User: How can an antibody grip a patch where greasy methionines and a tryptophan lie beside a charged lysine and a polar asparagine? The target is a copper-binding protein from a Betaproteobacteria bacterium, and the binder is an Fv.

Target: MEMKGVGADKKSEAQSHKGIGTVKKIDPASGKVTIAHGPIATMKWPAMNMTFTVKDKALLGKFSQDKKVEFEFVEQGSDYLITSVK

Starting Fv: VH: QVQLVQSGGGVVQPRRSLRLSCAASGFTFSSHWMHWVRQAPGKGLEWVAVIWGDGEDKYYADSVKGRFTVSRDNSKNTLYLQMNSLRAEDTSVYYCARAPALRSRGGPGLDRFETWGQGTLVTVSS VL: QPVLTQPPSASGSPGQRVTISCSGSSSNIGAMDVNWYQQLPGTAPKLLIYSDNKRPSGVPDRFSGSKSGTSASLAISGLQSEDEAVYYCAAADSYIAGTVVFGGGTKLTVL

Modelled complex:
């Protein structure tokens, strides 16, 4: 079914991206986590250090310095928001 | 109006030091990855170093690690390359290059050199 | 240190079409965007093609890029004498942070 705005609705759904990396820095006050991640093909990102936002304090507590993590994130405006971590 | 104007080259003896400068104008300097790329006389392009807009994230080619330091002063809109322990094989024209504006250090085109400086010759000779 | 493979030279007559190949690996061309640079004699390089096949403003549409697998190609149609230059392909490496790998360059002669 083709409807006006269907493509926009599809685009407005945040695409989830997966990353694997090592935690380099945590700023609990700002909720920022810097991760040295491997390549993220869906973003066309090479391996690099990237700072992500974690809004959920319980989720933030799962990060620790030098821990290897598998995480998911979405692009939200100018931020990269982590939505899950293993 | 976007400009990258380079300075600081010259002839220098082996094992000495030299600092290159790249003065930027016409854009928001702190929103860009900035690169150094070199070219030995009659040879191809070789990537040397990169630094993110905040001055913290830096990466180097293996050929210069431990000898070269990239830095920037965002209050002066200037990119630097400090070259220590220079060798004959460092003789090259050095270019600074600007990647696209990014809202954060990650993103597409961090390795796309949209604007280049005019080049600065460094000759390492006895 | 890895280098993308380009032919060292190419040639064509005015009005002809020439292609320049660029071969890499799964970690660079296979995973990352390919950019092409034109270096006219005595000048700094200039961005010619980005994101495999896109042209910056001011680059004529007779320049085109393409990519398949771990190989990329630059095509120049309607060859003109001012196209005589050295052409470089480049890509980031998906595993070595910050790294940009260039091809060795192709010197194009317009006969």
């Amino acid at each position: 079914m083709e409807m006006k705005g269907v493509g926009a609705d599809k685009k407005s759904e945040a695409q989830s991206h997966k990353g694997i990396g090592t935690v380099k820095k945590i700023d609990p006050a700002s909720g920022k986590v810097t991760i040295a991640h491997g390549p993220i093909a869906t973003m066309k990102w090479p391996a690099m250090n990237m700072t992500f936002t974690v809004k959920d304090k319980a989720l933030l507590g799962k990060f620790s310095q030098d821990k290897k993590v598998e995480f998911e994130f979405v692009e939200q405006g100018s931020d990269y928001l982590i939505t899950s971590v293993k | 109006q976007v400009q990258l104007v380079q300075s600081g080259g010259g002839v220098v003896q082996p094992r000495r030091s030299l600092r290159l400068s790249c003065a930027a104008s016409g854009f928001t300097f702190s929103s860009h990855w900035m690169h150094w790329v070199r070219q030995a006389p009659g040879k191809g392009l070789e990537w040397v170093a990169v630094i993110w807009g905040d001055g913290e994230d830096k990466y180097y080619a293996d050929s210069v690690k431990g000898r070269f330091t990239v830095s920037r002063d965002n209050s002066k809109n200037t990119l630097y390359l400090q070259m220590n322990s220079l060798r004959a094989e460092d003789t090259s024209v050095y270019y600074c290059a600007r990647a696209p504006a990014l809202r954060s250090r990650g993103g597409p085109g961090l390795d796309r050199f949209e604007t280049w400086g005019q080049g600065t010759l460094v000759t390492v000779s006895s | 240190q890895p280098v993308l493979t380009q032919p060292p030279s190419a040639s064509g007559s005015p009005g002809q079409r020439v292609t320049i190949s660029c071969s890499g690996s799964s970690s660079n061309i296979g995973a990352m965007d390919v950019n092409w640079y034109q270096q006219l004699p005595g000048t700094a390089p200039k961005l010619l093609i980005y994101s495999d096949n896109k042209r910056p403003s001011g680059v004529p549409d007779r320049f085109s890029g393409s990519k398949s697998g771990t190989s990329a190609s630059l095509a120049i149609s309607g060859l003109q004498s001012e196209d005589e230059a050295v052409y470089y392909c480049a890509a980031a490496d998906s595993y070595i942070a910050g790294t940009v790998v260039f091809g060795g360059g192709t010197k194009l002669t317009v006969l």

Advisor: It has to cover nonpolar surface without stranding polar groups. All structures and binding effects here are computed predictions, not laboratory measurements. Numbering is sequential along each chain, with binder residues marked heavy or light and target residues unmarked. Each mutant is compared with the parent, the best design so far.

User: Does heavy L110Y cost any binding?

Advisor: The starting Fv has no reliable pose, so the partners of heavy Leu110, in CDR-H3, are unknown. Predicted binding holds. Tyrosine leaves the pose unsettled and is not kept.

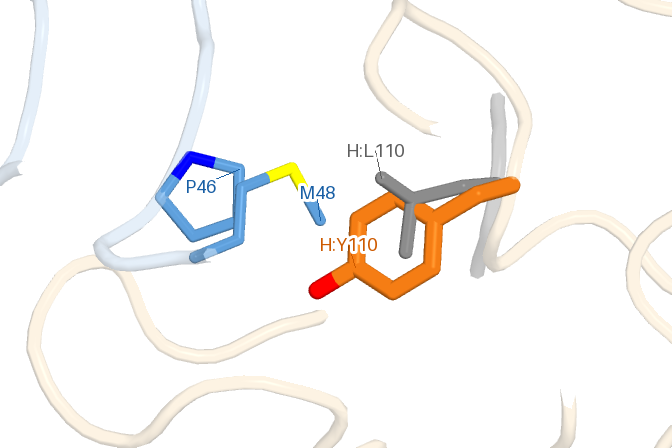
Heavy L110Y is shown near Pro46 and Met48, with the old side chain gray, the new one orange and target residues blue. Dashes in these pictures mark polar contacts in a single prediction; the text follows the consensus of the predictions, so the two can differ.

User: Does the mutant with heavy R103N and light Y95S lose affinity?

Advisor: Neither original CDR3 residue has assignable contacts. Yes, predicted affinity drops. With no dependable pose, the cause is unclear.

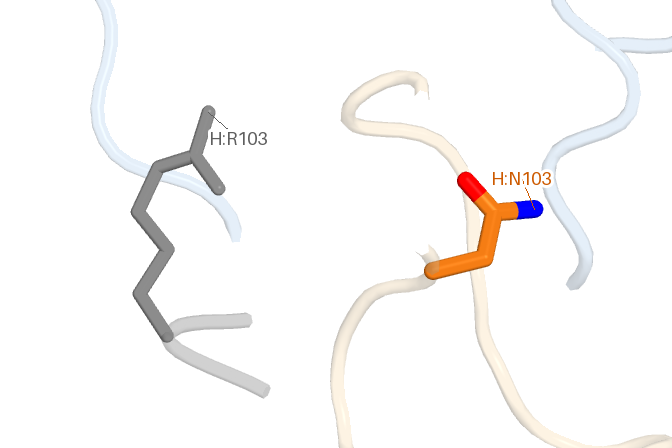
Heavy R103N is shown with the parent laid onto the mutant's pose.

User: Would heavy R105K and G107M with light D33S help or hurt?

Advisor: These CDR-H3 and CDR-L1 positions also lack known partners. Neither, really, in the prediction, so the parent stays. Still, heavy Lys105 hydrogen-bonds to the Asn49 backbone and rests on Met50, heavy Met107 lies against Trp45, Pro46 and Met48, and light Ser33 grazes Lys44. These contacts don't explain the lack of gain.

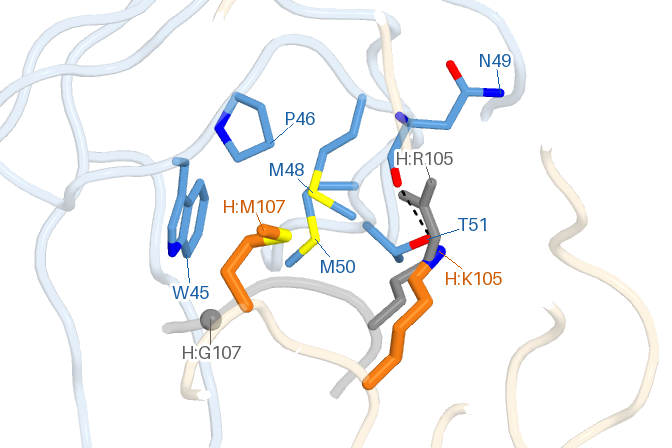
Heavy R105K and G107M are shown with Trp45, Pro46, Met48, Asn49 and Met50.

User: Claim: heavy G106L with L110I binds better than the parent. Agree or disagree?

Advisor: Both old CDR-H3 residues remain unplaced on the target. Disagree; it is predicted to bind worse. Losing glycine may restrict the loop, but no trustworthy pose supports that guess.

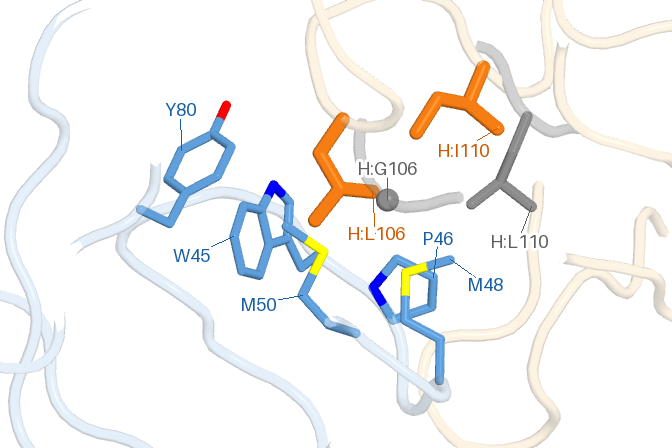
Heavy G106L and L110I are shown with Trp45, Pro46, Met48 and Met50.

User: How do heavy G107V and light M32E affect recognition?

Advisor: What the glycine and methionine touch is uncertain. Predicted recognition suffers. The mutant's placement is just as doubtful, leaving no structural explanation.

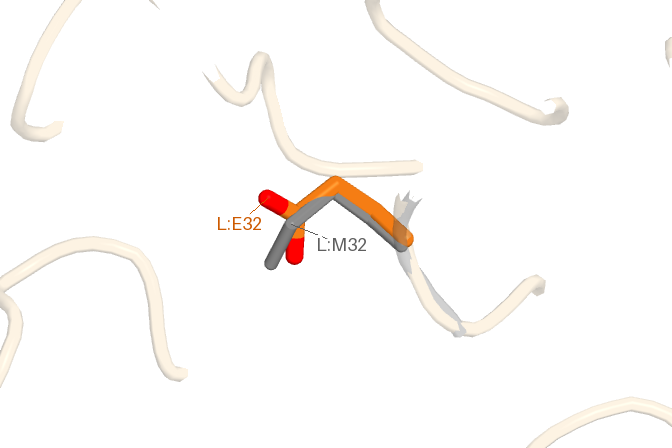
Light M32E is shown with the parent laid onto the mutant's pose.

User: Do heavy L102F and light S94A make a better or a worse binder?

Advisor: The leucine in CDR-H3 and serine in CDR-L3 have no defined partners. A better binder is predicted, and it becomes the parent. Heavy Phe102 presses against Met48, while light Ala94 meets Pro39 and forms a backbone-to-backbone hydrogen bond with Ala47. Added nonpolar surface may anchor both loops, though neither swap can be credited alone.

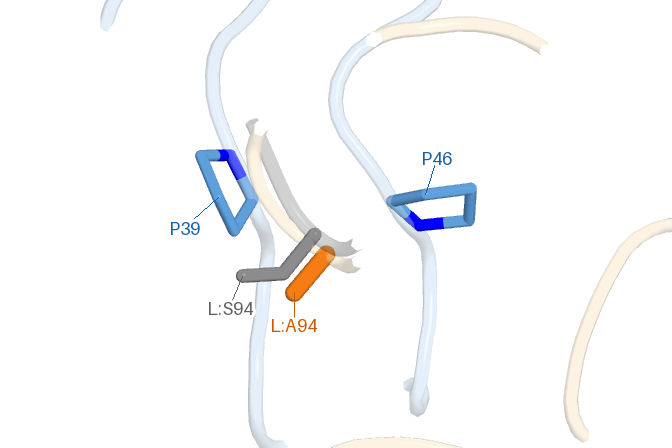
Light S94A is shown with Pro39 and Pro46.

User: Do heavy Y59F and G106I with light G98F cost anything?

Advisor: Heavy Tyr59, in CDR-H2, brushes Met48 and Asn49, heavy Gly106 has no lasting contact, and light Gly98 skims Ala47. Yes, predicted binding falls sharply. The pose becomes unreliable, perhaps because bulky side chains crowd the space where glycines fit.

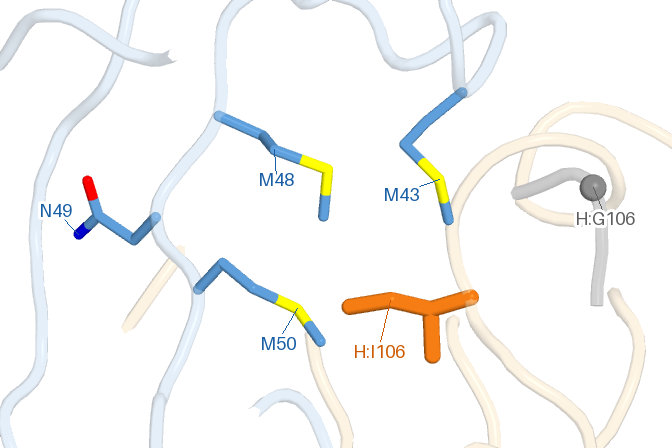
Heavy G106I is overlaid on the parent's pose, with Met43, Met48, Asn49 and Met50.

User: Does the light A94G and Y95K mutant lose affinity?

Advisor: Both old residues rest on Pro39, and light Ala94 bonds to the Ala47 backbone. Yes, much of the predicted affinity is lost. No clear pose remains. Glycine may loosen the bonded backbone, and lysine probably covers proline less well than an aromatic ring does.

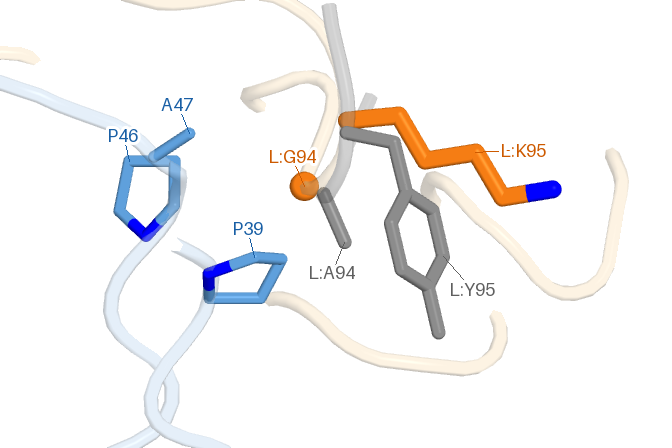
Light A94G and Y95K are shown with Pro39, Pro46 and Ala47.

User: Would heavy W52Q help or hurt?

Advisor: Heavy Trp52, in CDR-H2, makes no persistent target contact. The swap is predicted to help and is carried forward. Glutamine makes none either, but heavy Trp33 now settles on Met48. Light Lys67 no longer sits near the like-charged Lys44, and light Ala97 loses its packing against Ala47. The benefit seems indirect, with less bulk perhaps letting the Fv reseat.

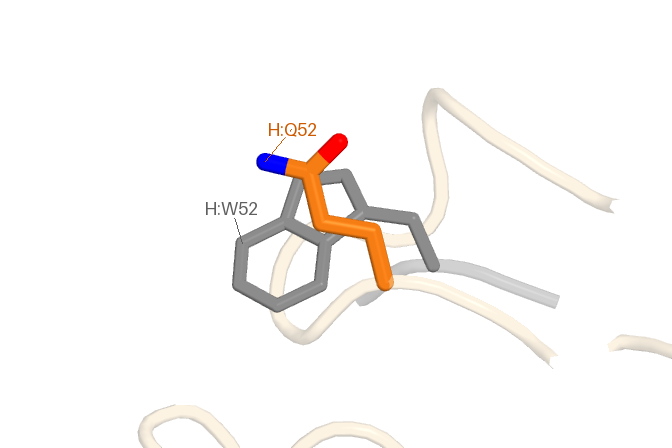
Heavy W52Q is shown, with no target residue near enough to draw.

User: Claim: light A92L with T99K beats the parent. Agree or disagree?

Advisor: Neither old CDR-L3 residue steadily touches the target. Agree; it is predicted to bind better and becomes the parent. Light Leu92 reaches Pro46, while light Lys99 finds no regular partner. Leucine's longer hydrocarbon plausibly fills a gap, but its share is not isolated.

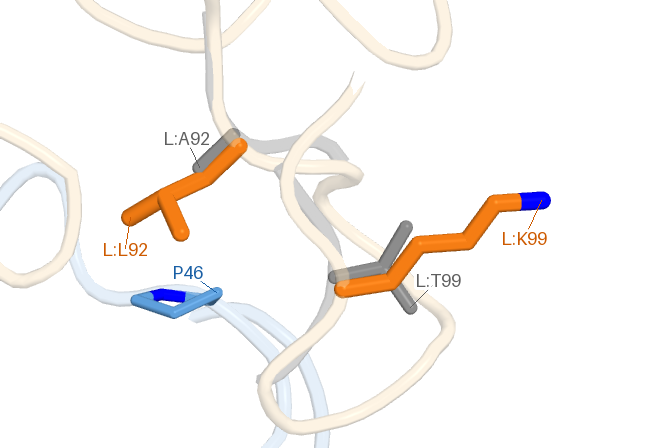
Light A92L and T99K are shown with Pro46.

User: What do heavy Y59Q and R105Y do to recognition?

Advisor: Heavy Tyr59 lightly touches Met48 and Asn49, and heavy Arg105 just reaches Glu75. Modelled recognition suffers. Neither replacement holds a contact, and heavy Asp57 stops packing against Asn49. Light Ala97 gains a backbone bond to Ala47 and contact with Met48, apparently too little to compensate.

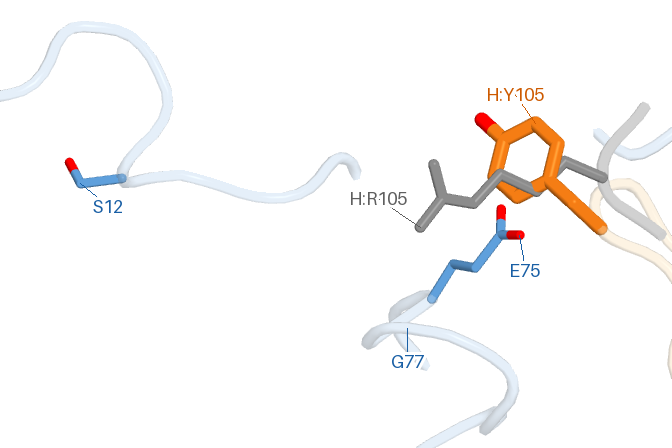
Heavy R105Y is shown with Ser12, Glu75 and Gly77.

User: Is the binder better or worse with heavy P108S plus light D93N and Y95I?

Advisor: Heavy Pro108 lies against Trp45, light Asp93 grazes Pro46, and light Tyr95 covers Pro39. A worse binder is predicted. Heavy Ser108 only skims Met43, Lys44 and Trp45, light Asn93 still grazes Pro46, and light Ile95 merely brushes Pro39 and Ala47. Loosening two ring-to-ring contacts together may be the cause.

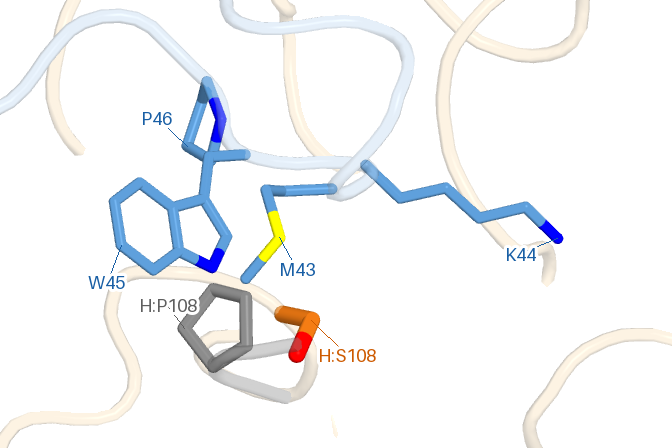
Heavy P108S is shown with Met43, Lys44, Trp45 and Pro46.

User: Is there a binding cost to heavy R105S, G107P and P108S?

Advisor: Heavy Arg105 grazes Glu75, heavy Gly107 skims Met43 and Trp45, and heavy Pro108 rests on Trp45. No, predicted binding improves, making this the parent. Heavy Pro107 nestles against Trp45, Pro46, Met48 and Met50, heavy Ser108 meets Lys44, and heavy Leu110 gains Met48. Heavy Ser105 has no stable partner.

Proline may stiffen the loop while presenting a compact ring to the nonpolar cluster, though the three swaps are not separated. P108S also appears in the previous mutant, so its own worth is unresolved.

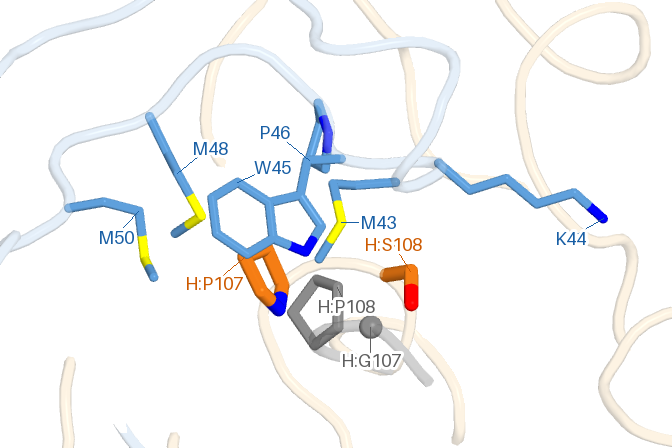
Heavy G107P and P108S are shown with Lys44, Trp45, Pro46, Met48 and Met50, the parent laid onto the mutant's pose.

User: Does light A94H lose affinity?

Advisor: In this parent, light Ala94 makes just the backbone bond to Ala47. Yes, computed affinity is lost. Histidine keeps that bond and adds packing against Pro39, so the contacts don't explain the decline.

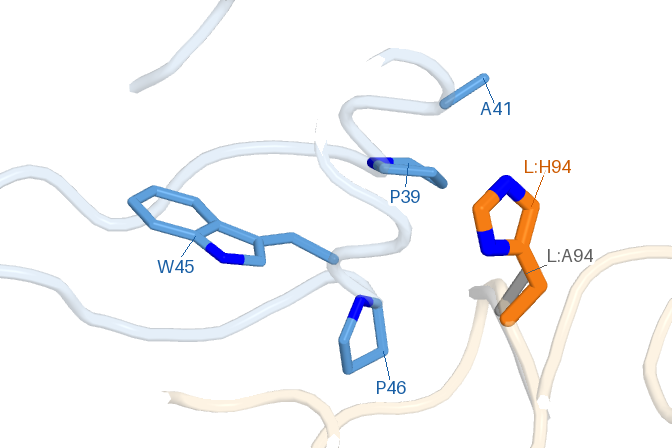
Light A94H is shown with Pro39, Ala41, Trp45 and Pro46.

User: Would heavy Y59Q and P107W with light D52E help or hurt?

Advisor: Heavy Tyr59 brushes Met48 and Asn49, heavy Pro107 sits in the nonpolar cluster, and light Asp52, in CDR-L2, grazes Lys44. They are predicted to hurt badly. Heavy Trp107 retains Trp45, Met48 and Met50 but misses Pro46, heavy Leu110 leaves Met48, and heavy Gln59 holds no contact. Light Glu52 still grazes Lys44, and light Ala97 gains a backbone bond to Ala47. Tryptophan may distort the loop's fit, but Y59Q, present in two weaker mutants, could also contribute.

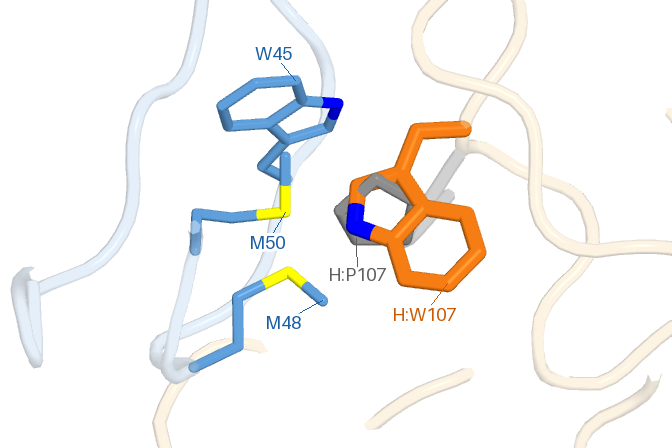
Heavy P107W is shown with Trp45, Met48 and Met50, the parent laid onto the mutant's pose.

User: Claim: light L92H improves on the parent. Agree or disagree?

Advisor: Light Leu92 leans on Pro46. Disagree; it is expected to bind worse. Histidine also meets Pro46, but its polar ring probably suits that hydrocarbon surface less well.

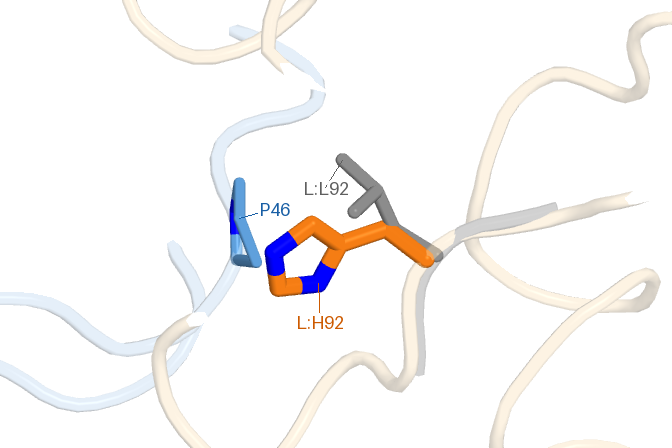
Light L92H is shown with Pro46.

User: Which design is best overall, and what does this target want?

Advisor: The best carries heavy W52Q, L102F, R105S, G107P and P108S with light A92L, S94A and T99K. It is predicted to bind far better than the start, with a confidently modelled interface.

Final Fv: VH: QVQLVQSGGGVVQPRRSLRLSCAASGFTFSSHWMHWVRQAPGKGLEWVAVIQGDGEDKYYADSVKGRFTVSRDNSKNTLYLQMNSLRAEDTSVYYCARAPAFRSSGPSGLDRFETWGQGTLVTVSS VL: QPVLTQPPSASGSPGQRVTISCSGSSSNIGAMDVNWYQQLPGTAPKLLIYSDNKRPSGVPDRFSGSKSGTSASLAISGLQSEDEAVYYCAALDAYIAGKVVFGGGTKLTVL

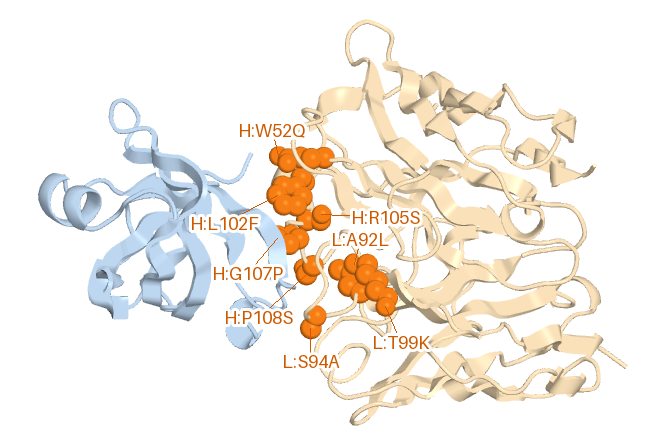
The whole final complex is shown with the target pale blue, the binder pale orange and side chains that differ from the start as orange spheres.

The predictions favor nonpolar cover over Trp45, Pro46, Met48 and Met50. Compact heavy Pro107 touches all four, with heavy Trp33 and Leu110 on Met48, heavy Phe102 now on Met50, and light Leu92 and Met32 on Pro46. Aromatic light Tyr95 covers Pro39.

Polar groups get matching partners. Light Asp33 forms a salt bridge with Lys44, which heavy Ser108 and light Met32 also touch. Heavy Asp57 hydrogen-bonds to Asn49, and small light Ala94 pairs with the Ala47 backbone. Away from direct contact, glutamine is preferred to tryptophan at heavy position 52.

The predictions argue against histidine at light positions 92 and 94. Less certainly, since these swaps come in groups, they favor keeping heavy Tyr59 and light Tyr95, and avoiding tryptophan at heavy position 107 or bulk in place of heavy Gly106 and light Gly98.